# Replacements in a nanobody against a DUF115 domain-containing protein

The target is a DUF115 domain-containing protein from Actinomycetes, possibly one domain of it.

Target sequence: MEVNDFYWYSRQITDQLAPKISPKYRPIVLASGGAGAWDLAIPILVGALSKEDVVITTAEKDALRELMEFRREPLTYLEQIRTSD

Starting nanobody, numbered sequentially along the chain shown: EVQLVESGGGLVQPGGSLRLSCAASDYSVSFNVMGWYRQAPGKGREFVAAITRGGRPVYADSVKGRFTISRDNSKNTVYLQMNSLRAEDTAVYYCAALTFGPGFNFYWGQGTQVTVSS

A model of the two together, with the target as the first chain:
Amino acid sequence: MEVNDFYWYSRQITDQLAPKISPKYRPIVLASGGAGAWDLAIPILVGALSKEDVVITTAEKDALRELMEFRREPLTYLEQIRTSD
Amino acid sequence: EVQLVESGGGLVQPGGSLRLSCAASDYSVSFNVMGWYRQAPGKGREFVAAITRGGRPVYADSVKGRFTISRDNSKNTVYLQMNSLRAEDTAVYYCAALTFGPGFNFYWGQGTQVTVSS
């Protein structure tokens, strides 16, 4: 994954999933993404999805995993997210 | 146990400035994010600003250009410089801190009152 791909995919997945997390986390995720701080937005989005037991698709989880791995972030709480399919 | 202690709140006239501080009680905890939320009477808490360990700031639209967030990692302390204050900035300001590993944890302070009034 190249850096420009990381930015583009981070924006796409954030726009898709941010509506599913609560006002506790959503504003900081959206503000981080708007500032181009995807290294902040993605870990917070993943953490919020995990803490709030939001169910996502396998494709969405795989996209998040790739983004977290690009940043070399821990995957522990990502792997706890349940999938709908 | 991690405790976040805010200071610097008070009463100020419209157009004035205040500087808030928040210190964490345990220097052994390294927060990925520190920041500020606020809660006006009868409303929910709203995001104000956050800053990463590396110093990258993020702001709510309502405060951009007026507020500046900064942090001192050696003191586990975050600051909020609030300029051009307006009546709608009146709220209890809560320090917040966030860790990403080994778990995802969100910590709150007890709050400090900011009142903008003639």
């Amino acid at each position: 994954m190249e850096v420009n791909d990381f930015y583009w995919y981070s924006r796409q997945i954030t726009d898709q999933l941010a509506p599913k997390i609560s006002p506790k986390y959503r504003p900081i995720v959206l503000a981080s993404g708007g500032a181009g701080a995807w290294d902040l937005a993605i870990p917070i989005l993943v953490g919020a999805l995990s803490k709030e037991d939001v169910v996502i698709t396998t494709a969405e989880k795989d996209a998040l995993r790739e983004l977290m791995e690009f940043r070399r972030e821990p995957l522990t709480y990502l792997e706890q997210i349940r999938t709908s399919d | 146990e991690v405790q976040l202690v805010e200071s610097g709140g008070g009463l100020v006239q419209p157009g004035g400035s205040l500087r808030l501080s928040c210190a964490a009680s345990d220097y052994s905890v390294s927060f990925n994010v520190m920041g500020w939320y606020r809660q006006a009477p009868g409303k929910g808490r709203e995001f104000v600003a956050a800053i990463t360990r590396g110093g990258r700031p993020v702001y709510a639209d309502s405060v951009k250009g007026r507020f500046t967030i900064s942090r001192d990692n050696s003191k586990n302390t975050v600051y909020l410089q609030m300029n051009s204050l307006r009546a709608e900035d009146t709220a209890v300001y809560y320090c917040a801190a966030l860790t990403f590993g080994p778990g995802f944890n969100f910590y709150w302070g007890q709050g400090t009152q900011v009142t903008v009034s003639s």

The structures and effects described here were computed by a structure prediction model, not measured, and real binding may differ.

1. The first candidate put tyrosine in place of Arg56 and lysine in place of Leu98. If you make this pair of replacements in the starting binder, binding to the target is predicted to go down sharply. Arg56, in CDR2, had lain against the target's Ala37 and formed a salt bridge with its Asp39; Leu98, in CDR3, had rested on the target's Ile44. Neither new side chain could be placed reliably. A charged lysine probably suits the greasy surface at Ile44 poorly, but the pair was not separated. The starting design remained the incumbent.

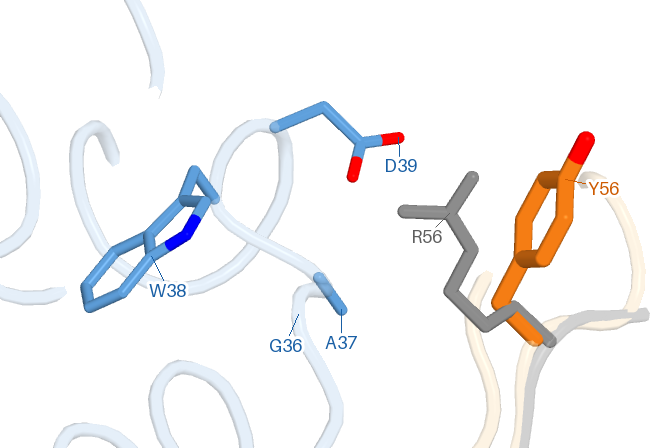
Tyrosine (orange) in place of Arg56 (gray), laid onto the earlier design's pose, with the target's Gly36, Ala37, Trp38 and Asp39 in blue. Throughout, dashed lines are the polar contacts of just the one model drawn; some don't hold up in repeat predictions, and the text doesn't count them.

2. Next came proline in place of Ala50 and tyrosine in place of Phe106. Together they likely disfavor complex formation, by a wide margin. Ala50, in CDR2, had touched the target's Ile28, while Phe106, in CDR3, had covered Lys24 and Tyr25. The model gave no dependable position for either newcomer. Proline's rigid ring may have disturbed the CDR2 backbone, though the tyrosine could equally be to blame. The incumbent stayed unchanged.

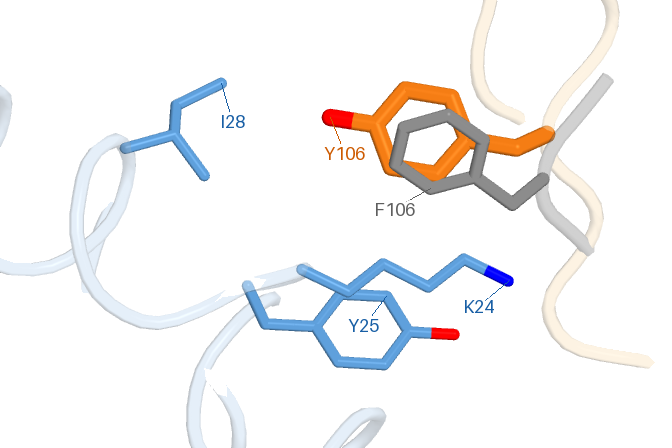
Tyrosine in place of Phe106, with the target's Lys24, Tyr25 and Ile28.

3. This candidate carried tryptophan in place of Phe100 and serine in place of Pro102, both in CDR3. The binder with these two replacements should bind the target far more avidly than the running best, by the model's estimate. Phe100 had sat on the target's Pro43 and Ile44; Trp100 kept both, reached Leu40 and Tyr77, and formed a hydrogen bond with Glu73. Pro102 had only grazed Thr76, and Ser102 made no steady contact. The larger, partly polar tryptophan plausibly accounts for the added contacts. Both replacements were carried forward in the new incumbent.

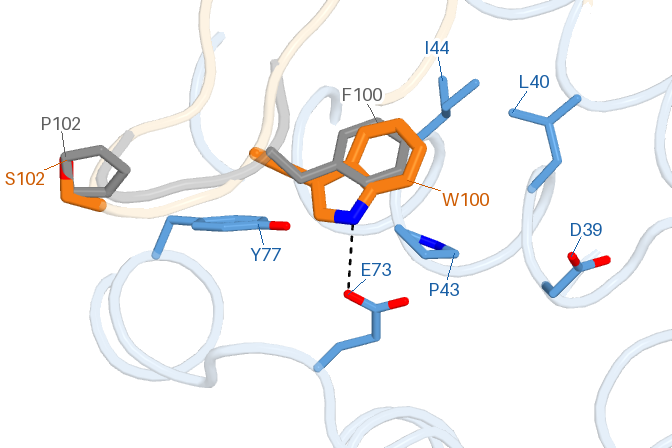
Tryptophan in place of Phe100 and serine in place of Pro102, with the target's Asp39, Leu40, Pro43, Ile44, Glu73 and Tyr77.

4. Tyrosine in place of Arg56 returned, now with phenylalanine in place of Gly101. Upon these replacements, the complex with the target was predicted to form less readily. Tyr56 exchanged the contacts with the target's Ala37 and Asp39 for packing against Ala35 and a hydrogen bond to that residue's backbone. Gly101 had brushed Pro74 and Tyr77, but Phe101 found no steady partner. A bulky ring without a partner may be a burden in CDR3, although either change could be responsible. The incumbent was kept.

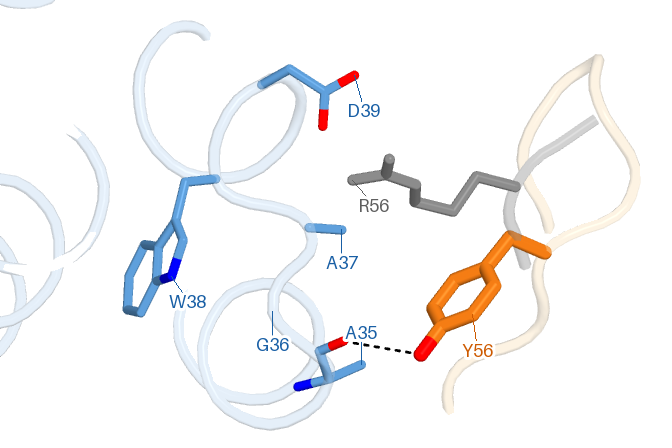
Tyrosine in place of Arg56, with the target's Ala35, Gly36, Ala37, Trp38 and Asp39.

5. Here leucine stood in place of both Gly55 and Phe106. If you make these replacements in this binder, binding to the target is expected to go down a great deal. Leu106 still covered the target's Lys24 and Tyr25, and position 55, in CDR2, had no steady target contact before or after. The losses lay nearby: Phe47 came away from Ile28, and Val58 from Ser32 and Leu40. Leucine lacks phenylalanine's aromatic ring, which may matter beside Tyr25, but the two changes cannot be told apart. The incumbent stood.

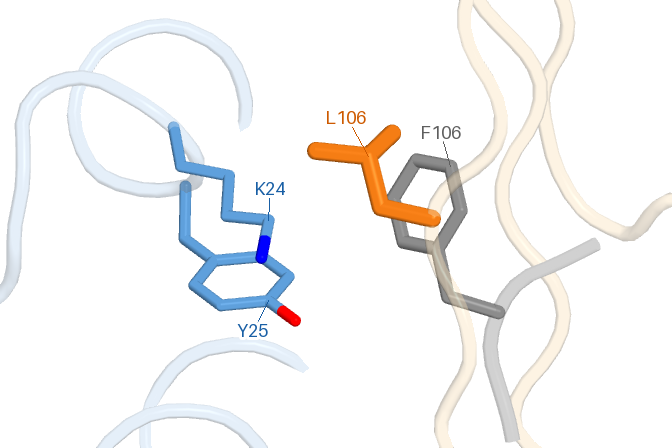
Leucine in place of Phe106, with the target's Lys24 and Tyr25.

6. Histidine in place of Trp100 was combined with serine in place of Phe104. The pair likely disfavors complex formation, again by a large computed margin. Trp100 had covered the target's Leu40, Pro43, Ile44 and Tyr77 and bonded to Glu73. Phe104, also in CDR3, had packed among Tyr25, Ile44, Gly47, Lys51 and Tyr77, while its backbone hydrogen-bonded to Lys51. Neither replacement settled into a trustworthy position. Both are smaller and more polar, so lost hydrophobic cover is a reasonable inference. The incumbent was unchanged.

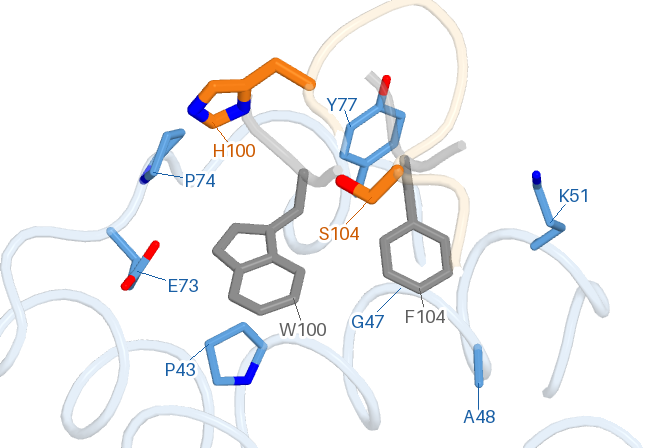
Serine in place of Phe104 and histidine in place of Trp100, with the target's Pro43, Gly47, Ala48, Lys51, Glu73, Pro74 and Tyr77.

7. Isoleucine in place of Gly101 was tried with leucine in place of Phe106. The binder with both should bind the target less avidly than the running best, the model suggests. Leu106 held on to the target's Tyr25 but moved from Lys24 to Ile28, and Ile101 lost the glancing contacts of Gly101. The backbone of Gly103 gained a hydrogen bond to Tyr77, and Phe104 reached Ala48, yet Trp100 lost its bond with Glu73. That loss may have outweighed the gains. The incumbent carried on.

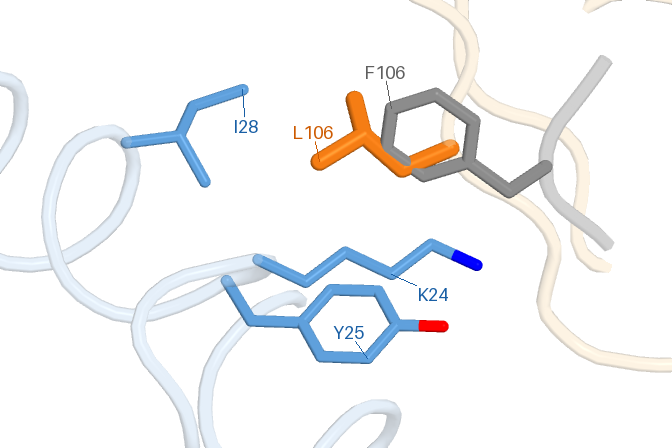
Leucine in place of Phe106, with the target's Lys24, Tyr25 and Ile28.

8. This candidate had phenylalanine in place of Tyr59 and serine in place of Gly103. Upon these replacements, the complex with the target was predicted to form more readily. Position 59, in CDR2, grazed the target's Ala31 both before and after. Ser103, in CDR3, lightly touched Tyr77, where glycine had made no steady contact, and the framework residue Trp108 now rested on Lys24. These are modest gains, and they do not show which replacement helped. Both went forward in the new incumbent.

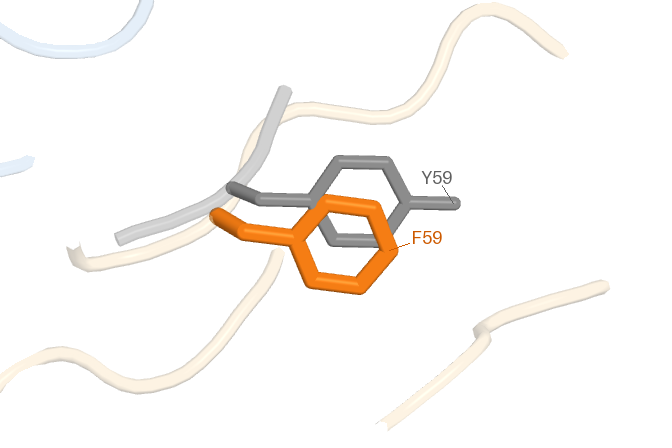
Phenylalanine in place of Tyr59, with no target residue close enough to be drawn.

9. Phenylalanine in place of Trp100 was tested alone. If you make this replacement in this binder, binding to the target is predicted to go down. Phe100 still covered the target's Leu40, Pro43 and Ile44, and its backbone gained a hydrogen bond to Tyr77. It lost the side-chain packing on Tyr77 and the bond with Glu73. Phenylalanine is smaller and has no polar group on its ring, which probably explains the deficit. The incumbent kept its tryptophan.

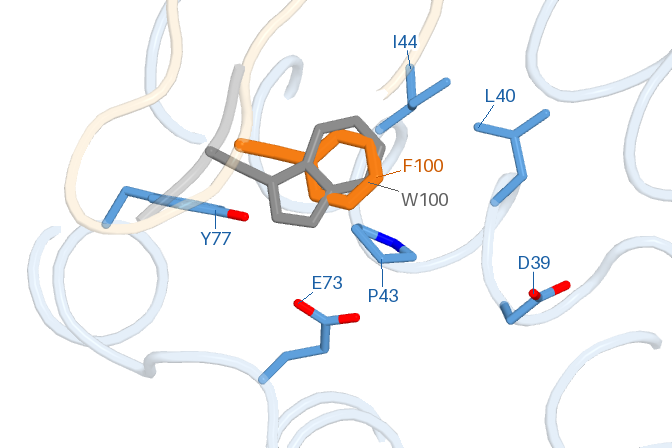
Phenylalanine in place of Trp100, with the target's Asp39, Leu40, Pro43, Ile44, Glu73 and Tyr77.

10. Aspartate in place of Trp100 came with glutamate in place of Ser103. This pair likely disfavors complex formation, with a large predicted loss. Asp100 retained only a light touch on the target's Tyr77, giving up Leu40, Pro43, Ile44 and the bond with Glu73. Glu103 made a backbone hydrogen bond to Tyr77, and Trp108 left Lys24. A small, charged side chain is a poor substitute for an aromatic one on this largely hydrophobic patch, a likely though not isolated cause. The incumbent remained.

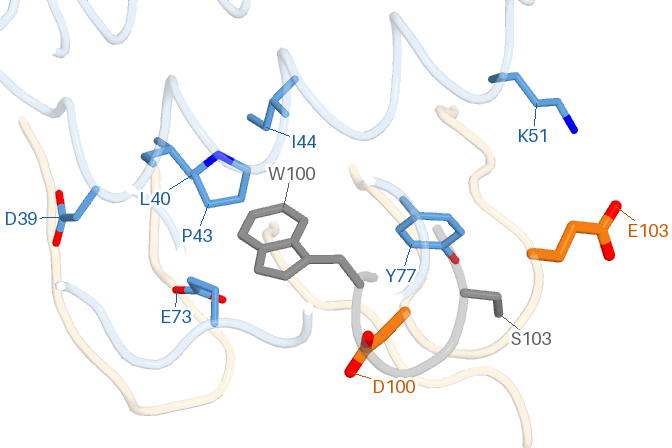
Aspartate in place of Trp100 and glutamate in place of Ser103, with the target's Asp39, Leu40, Pro43, Ile44, Lys51, Glu73 and Tyr77.

11. Isoleucine in place of Thr52 was paired with tyrosine in place of Ser102. The binder with these replacements should bind the target less avidly than the running best, according to the model. Ile52, in CDR2, kept the threonine's contact with the target's Leu40. Tyr102 settled on Thr76, whereas Ser102 had lightly touched both Thr76 and Tyr77. These contacts do not account for the decline, nor do they say which change caused it. The incumbent held.

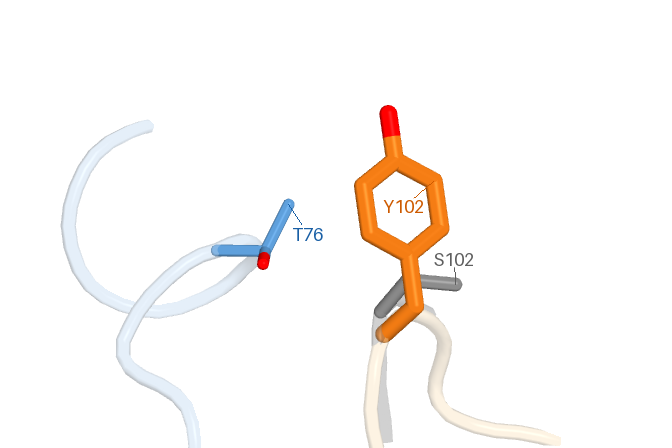
Tyrosine in place of Ser102, with the target's Thr76.

12. Serine in place of Thr52 was a single replacement. Upon it, the complex with the target was predicted to form more readily. Ser52 still rested on the target's Leu40, while Val33, in CDR1, lost its own contact there. Nothing in the contacts explains the gain; serine is slightly smaller than threonine, and less bulk may simply be tolerated better. Ser52 passed into the new incumbent.

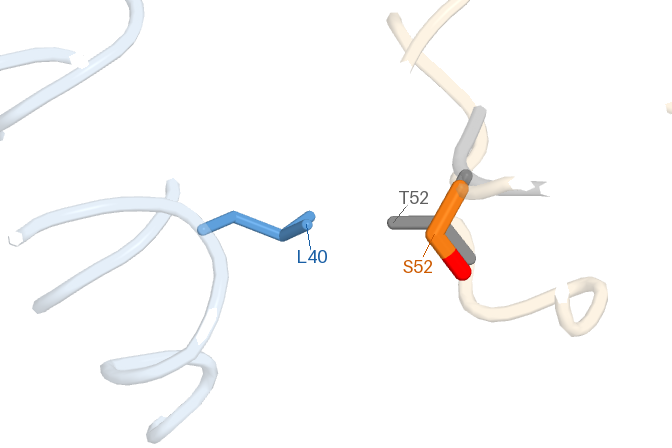
Serine in place of Thr52, with the target's Leu40.

13. Valine in place of Phe104 accompanied tryptophan in place of Phe106. If you make both replacements in this binder, binding to the target is expected to go down steeply. Val104 kept the target's Gly47 and Tyr77 and the backbone bond to Lys51, but lost packing on Tyr25, Ile44 and Lys51. Trp106 held Tyr25 and gained Ile44 while leaving Lys24. Valine is probably too small to fill phenylalanine's place, though the tryptophan may have contributed. The incumbent was retained.

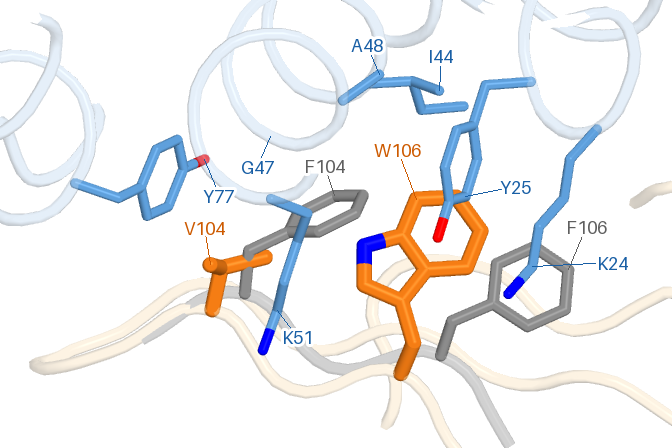
Valine in place of Phe104 and tryptophan in place of Phe106, with the target's Lys24, Tyr25, Ile44, Gly47, Ala48, Lys51 and Tyr77.

14. Glycine in place of Ser103 was joined by leucine in place of Phe104. The pair likely disfavors complex formation, and strongly so in the model. Leu104 kept the target's Tyr25, Gly47 and the backbone bond to Lys51 and added Ala48, but no longer packed on Ile44, Lys51 or Tyr77. Elsewhere, Trp100 lost Glu73 and Trp108 lost Lys24, despite new contacts from Arg56 to Asp39 and from the backbone of Gly101 to Tyr77. The missing aromatic ring at 104 is a plausible cause. The incumbent stayed.

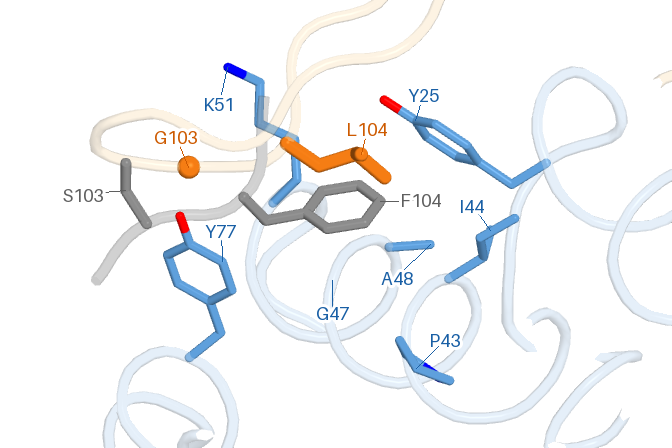
Leucine in place of Phe104 and glycine in place of Ser103, with the target's Tyr25, Pro43, Ile44, Gly47, Ala48, Lys51 and Tyr77.

15. Tryptophan in place of Arg56 was tried with leucine in place of Phe104. The binder with both should bind the target far less avidly than the running best, by prediction. Trp56 merely grazed the target's Leu40, abandoning Ala37 and Asp39. Leu104 again kept Tyr25, Gly47 and the backbone bond to Lys51 while losing Ile44, Tyr77 and the packing on Lys51. The reduced cover from leucine probably contributed, but tryptophan's share is unknown. The incumbent was unaltered.

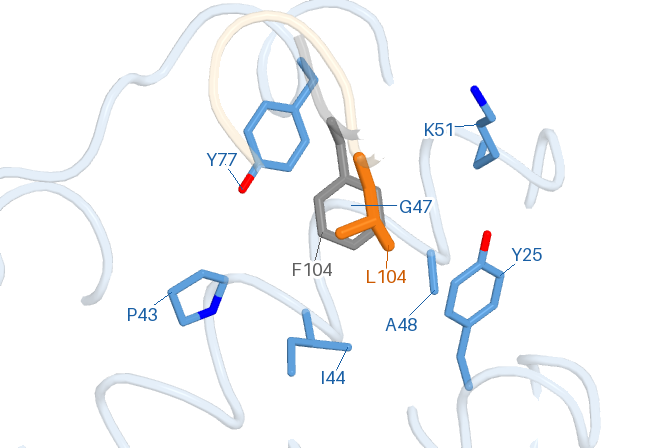
Leucine in place of Phe104, with the target's Tyr25, Pro43, Ile44, Gly47, Ala48, Lys51 and Tyr77.

16. Asparagine in place of Phe104 and arginine in place of Phe106 arrived together. Upon these replacements, the complex with the target was predicted to form much less readily. Neither side chain was placed with any certainty, so the contacts both phenylalanines had made with the target could not be counted on. Swapping two aromatic residues for polar or charged ones likely cost hydrophobic packing. The incumbent persisted.

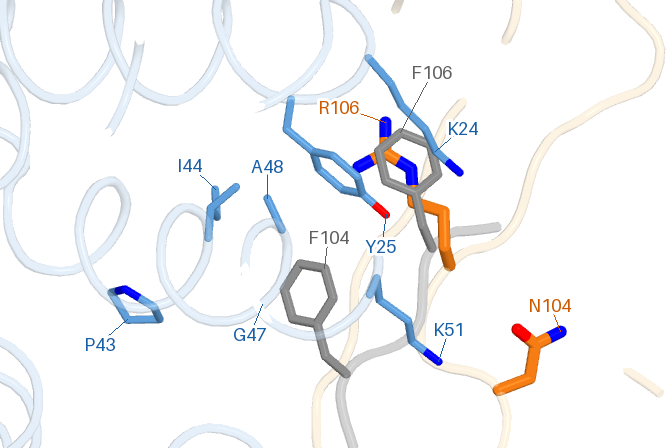
Asparagine in place of Phe104 and arginine in place of Phe106, laid onto the earlier design's pose, with the target's Lys24, Tyr25, Pro43, Ile44, Gly47, Ala48 and Lys51.

17. Phenylalanine in place of Ser52 was made alone. If you make this replacement in this binder, binding to the target is predicted to go down heavily. Phe52 actually touched more of the target, adding Ser32 and Ile44 to Leu40, and Tyr37 packed against Lys24. In exchange, Arg56 lost its salt bridge with Asp39, Val58 lost Ser32 and Trp100 lost Glu73. The ring is probably too bulky for this position. Ser52 stayed in the incumbent.

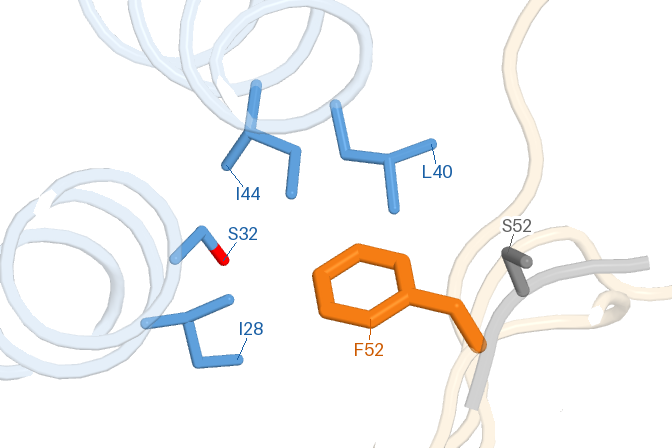
Phenylalanine in place of Ser52, with the target's Ile28, Ser32, Leu40 and Ile44.

18. Leucine in place of Arg56 was also a lone replacement. It likely leaves complex formation about unaffected, in the model's view. Leu56 kept the contact with the target's Ala37 but, being uncharged, gave up the salt bridge with Asp39. That bridge therefore seems to add little overall, perhaps because it is offset by the cost of burying charge. With no clear advantage, the leucine was not adopted, and the incumbent kept Arg56.

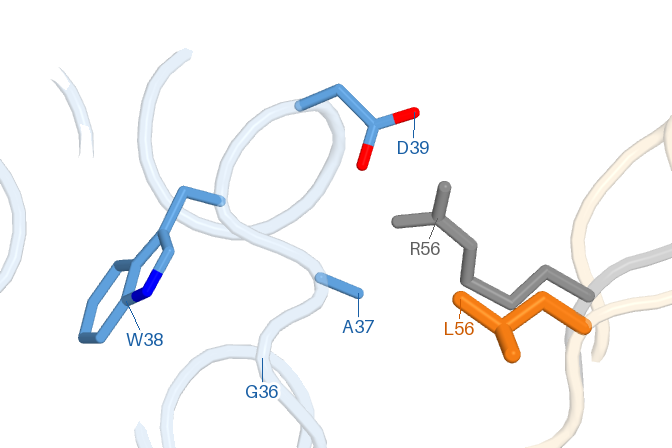
Leucine in place of Arg56, with the target's Gly36, Ala37, Trp38 and Asp39.

19. Phenylalanine in place of Ser52 came back, this time with glutamine in place of Ser102. The binder with this pair should bind the target far less avidly than the running best, the model indicates. Phe52 lay on the target's Leu40 and Ile44, and Gln102 grazed Thr76 and Tyr77 just as serine had. No contacts were lost elsewhere, so the contacts alone do not explain the drop; excess bulk at 52 remains the likeliest reason. The incumbent was left as it stood.

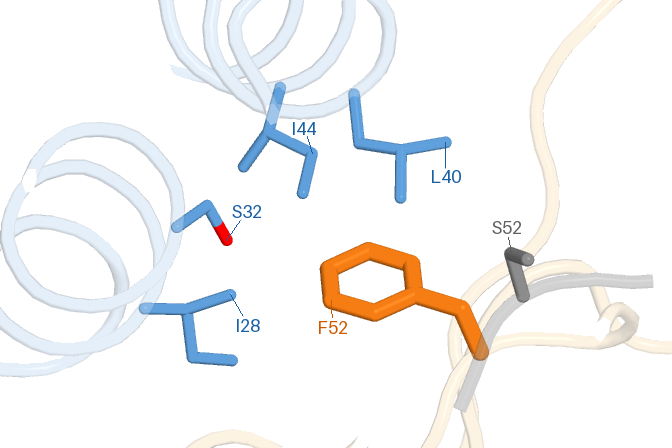
Phenylalanine in place of Ser52, with the target's Ile28, Ser32, Leu40 and Ile44.

The overall best was therefore the incumbent from the twelfth candidate, carrying Ser52, Phe59, Trp100, Ser102 and Ser103. It was predicted to bind far better than the starting design.

Final sequence: EVQLVESGGGLVQPGGSLRLSCAASDYSVSFNVMGWYRQAPGKGREFVAAISRGGRPVFADSVKGRFTISRDNSKNTVYLQMNSLRAEDTAVYYCAALTWGSSFNFYWGQGTQVTVSS

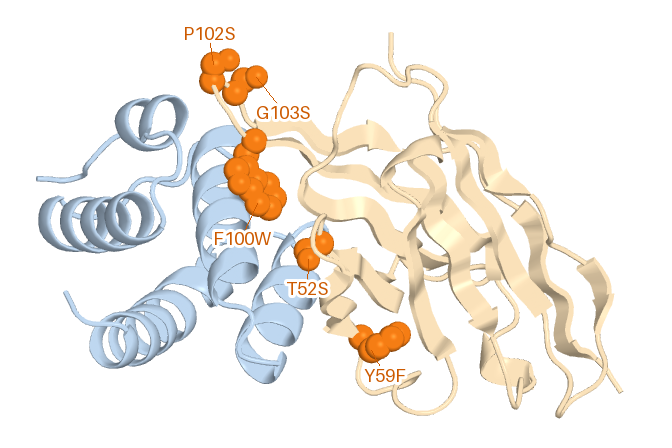
The whole final complex, with the target in pale blue, the binder in pale orange and the side chains that differ from the start as orange spheres.

What this target wants, as far as the predictions go, is a broad hydrophobic and aromatic surface from CDR3. Position 100 favors tryptophan, which covers the target's Pro43, Ile44 and Tyr77 and bonds with Glu73. Phenylalanine alone was weaker there, and histidine and aspartate fared badly in company. Position 104 favors phenylalanine, set among Tyr25, Ile44, Gly47, Lys51 and Tyr77: serine, valine, leucine and asparagine all accompanied large losses. Phenylalanine also looks best at 106, against Lys24 and Tyr25. Every test at 104 and 106 included a second change, so those preferences are less certain.

In CDR2, position 52 favors a small side chain against Leu40. Serine surpassed threonine, and phenylalanine was clearly unfavorable by itself. Position 56 is more forgiving: leucine matched arginine, so the salt bridge with Asp39 appears dispensable, while tyrosine and tryptophan appeared only in weaker pairs. Leu98 on Ile44 and Ala50 on Ile28 are best left alone, though each was tested only once and in a pair. Tyr37, Phe47 and Val58 also contact the target but were never varied.

The predictions advise against polar or charged residues in the hydrophobic core of CDR3, and against bulk at position 52. They also caution that more contacts need not mean a better complex, as phenylalanine at 52 showed. The benefits of Phe59, Ser102 and Ser103 remain unresolved, because each arrived with another replacement.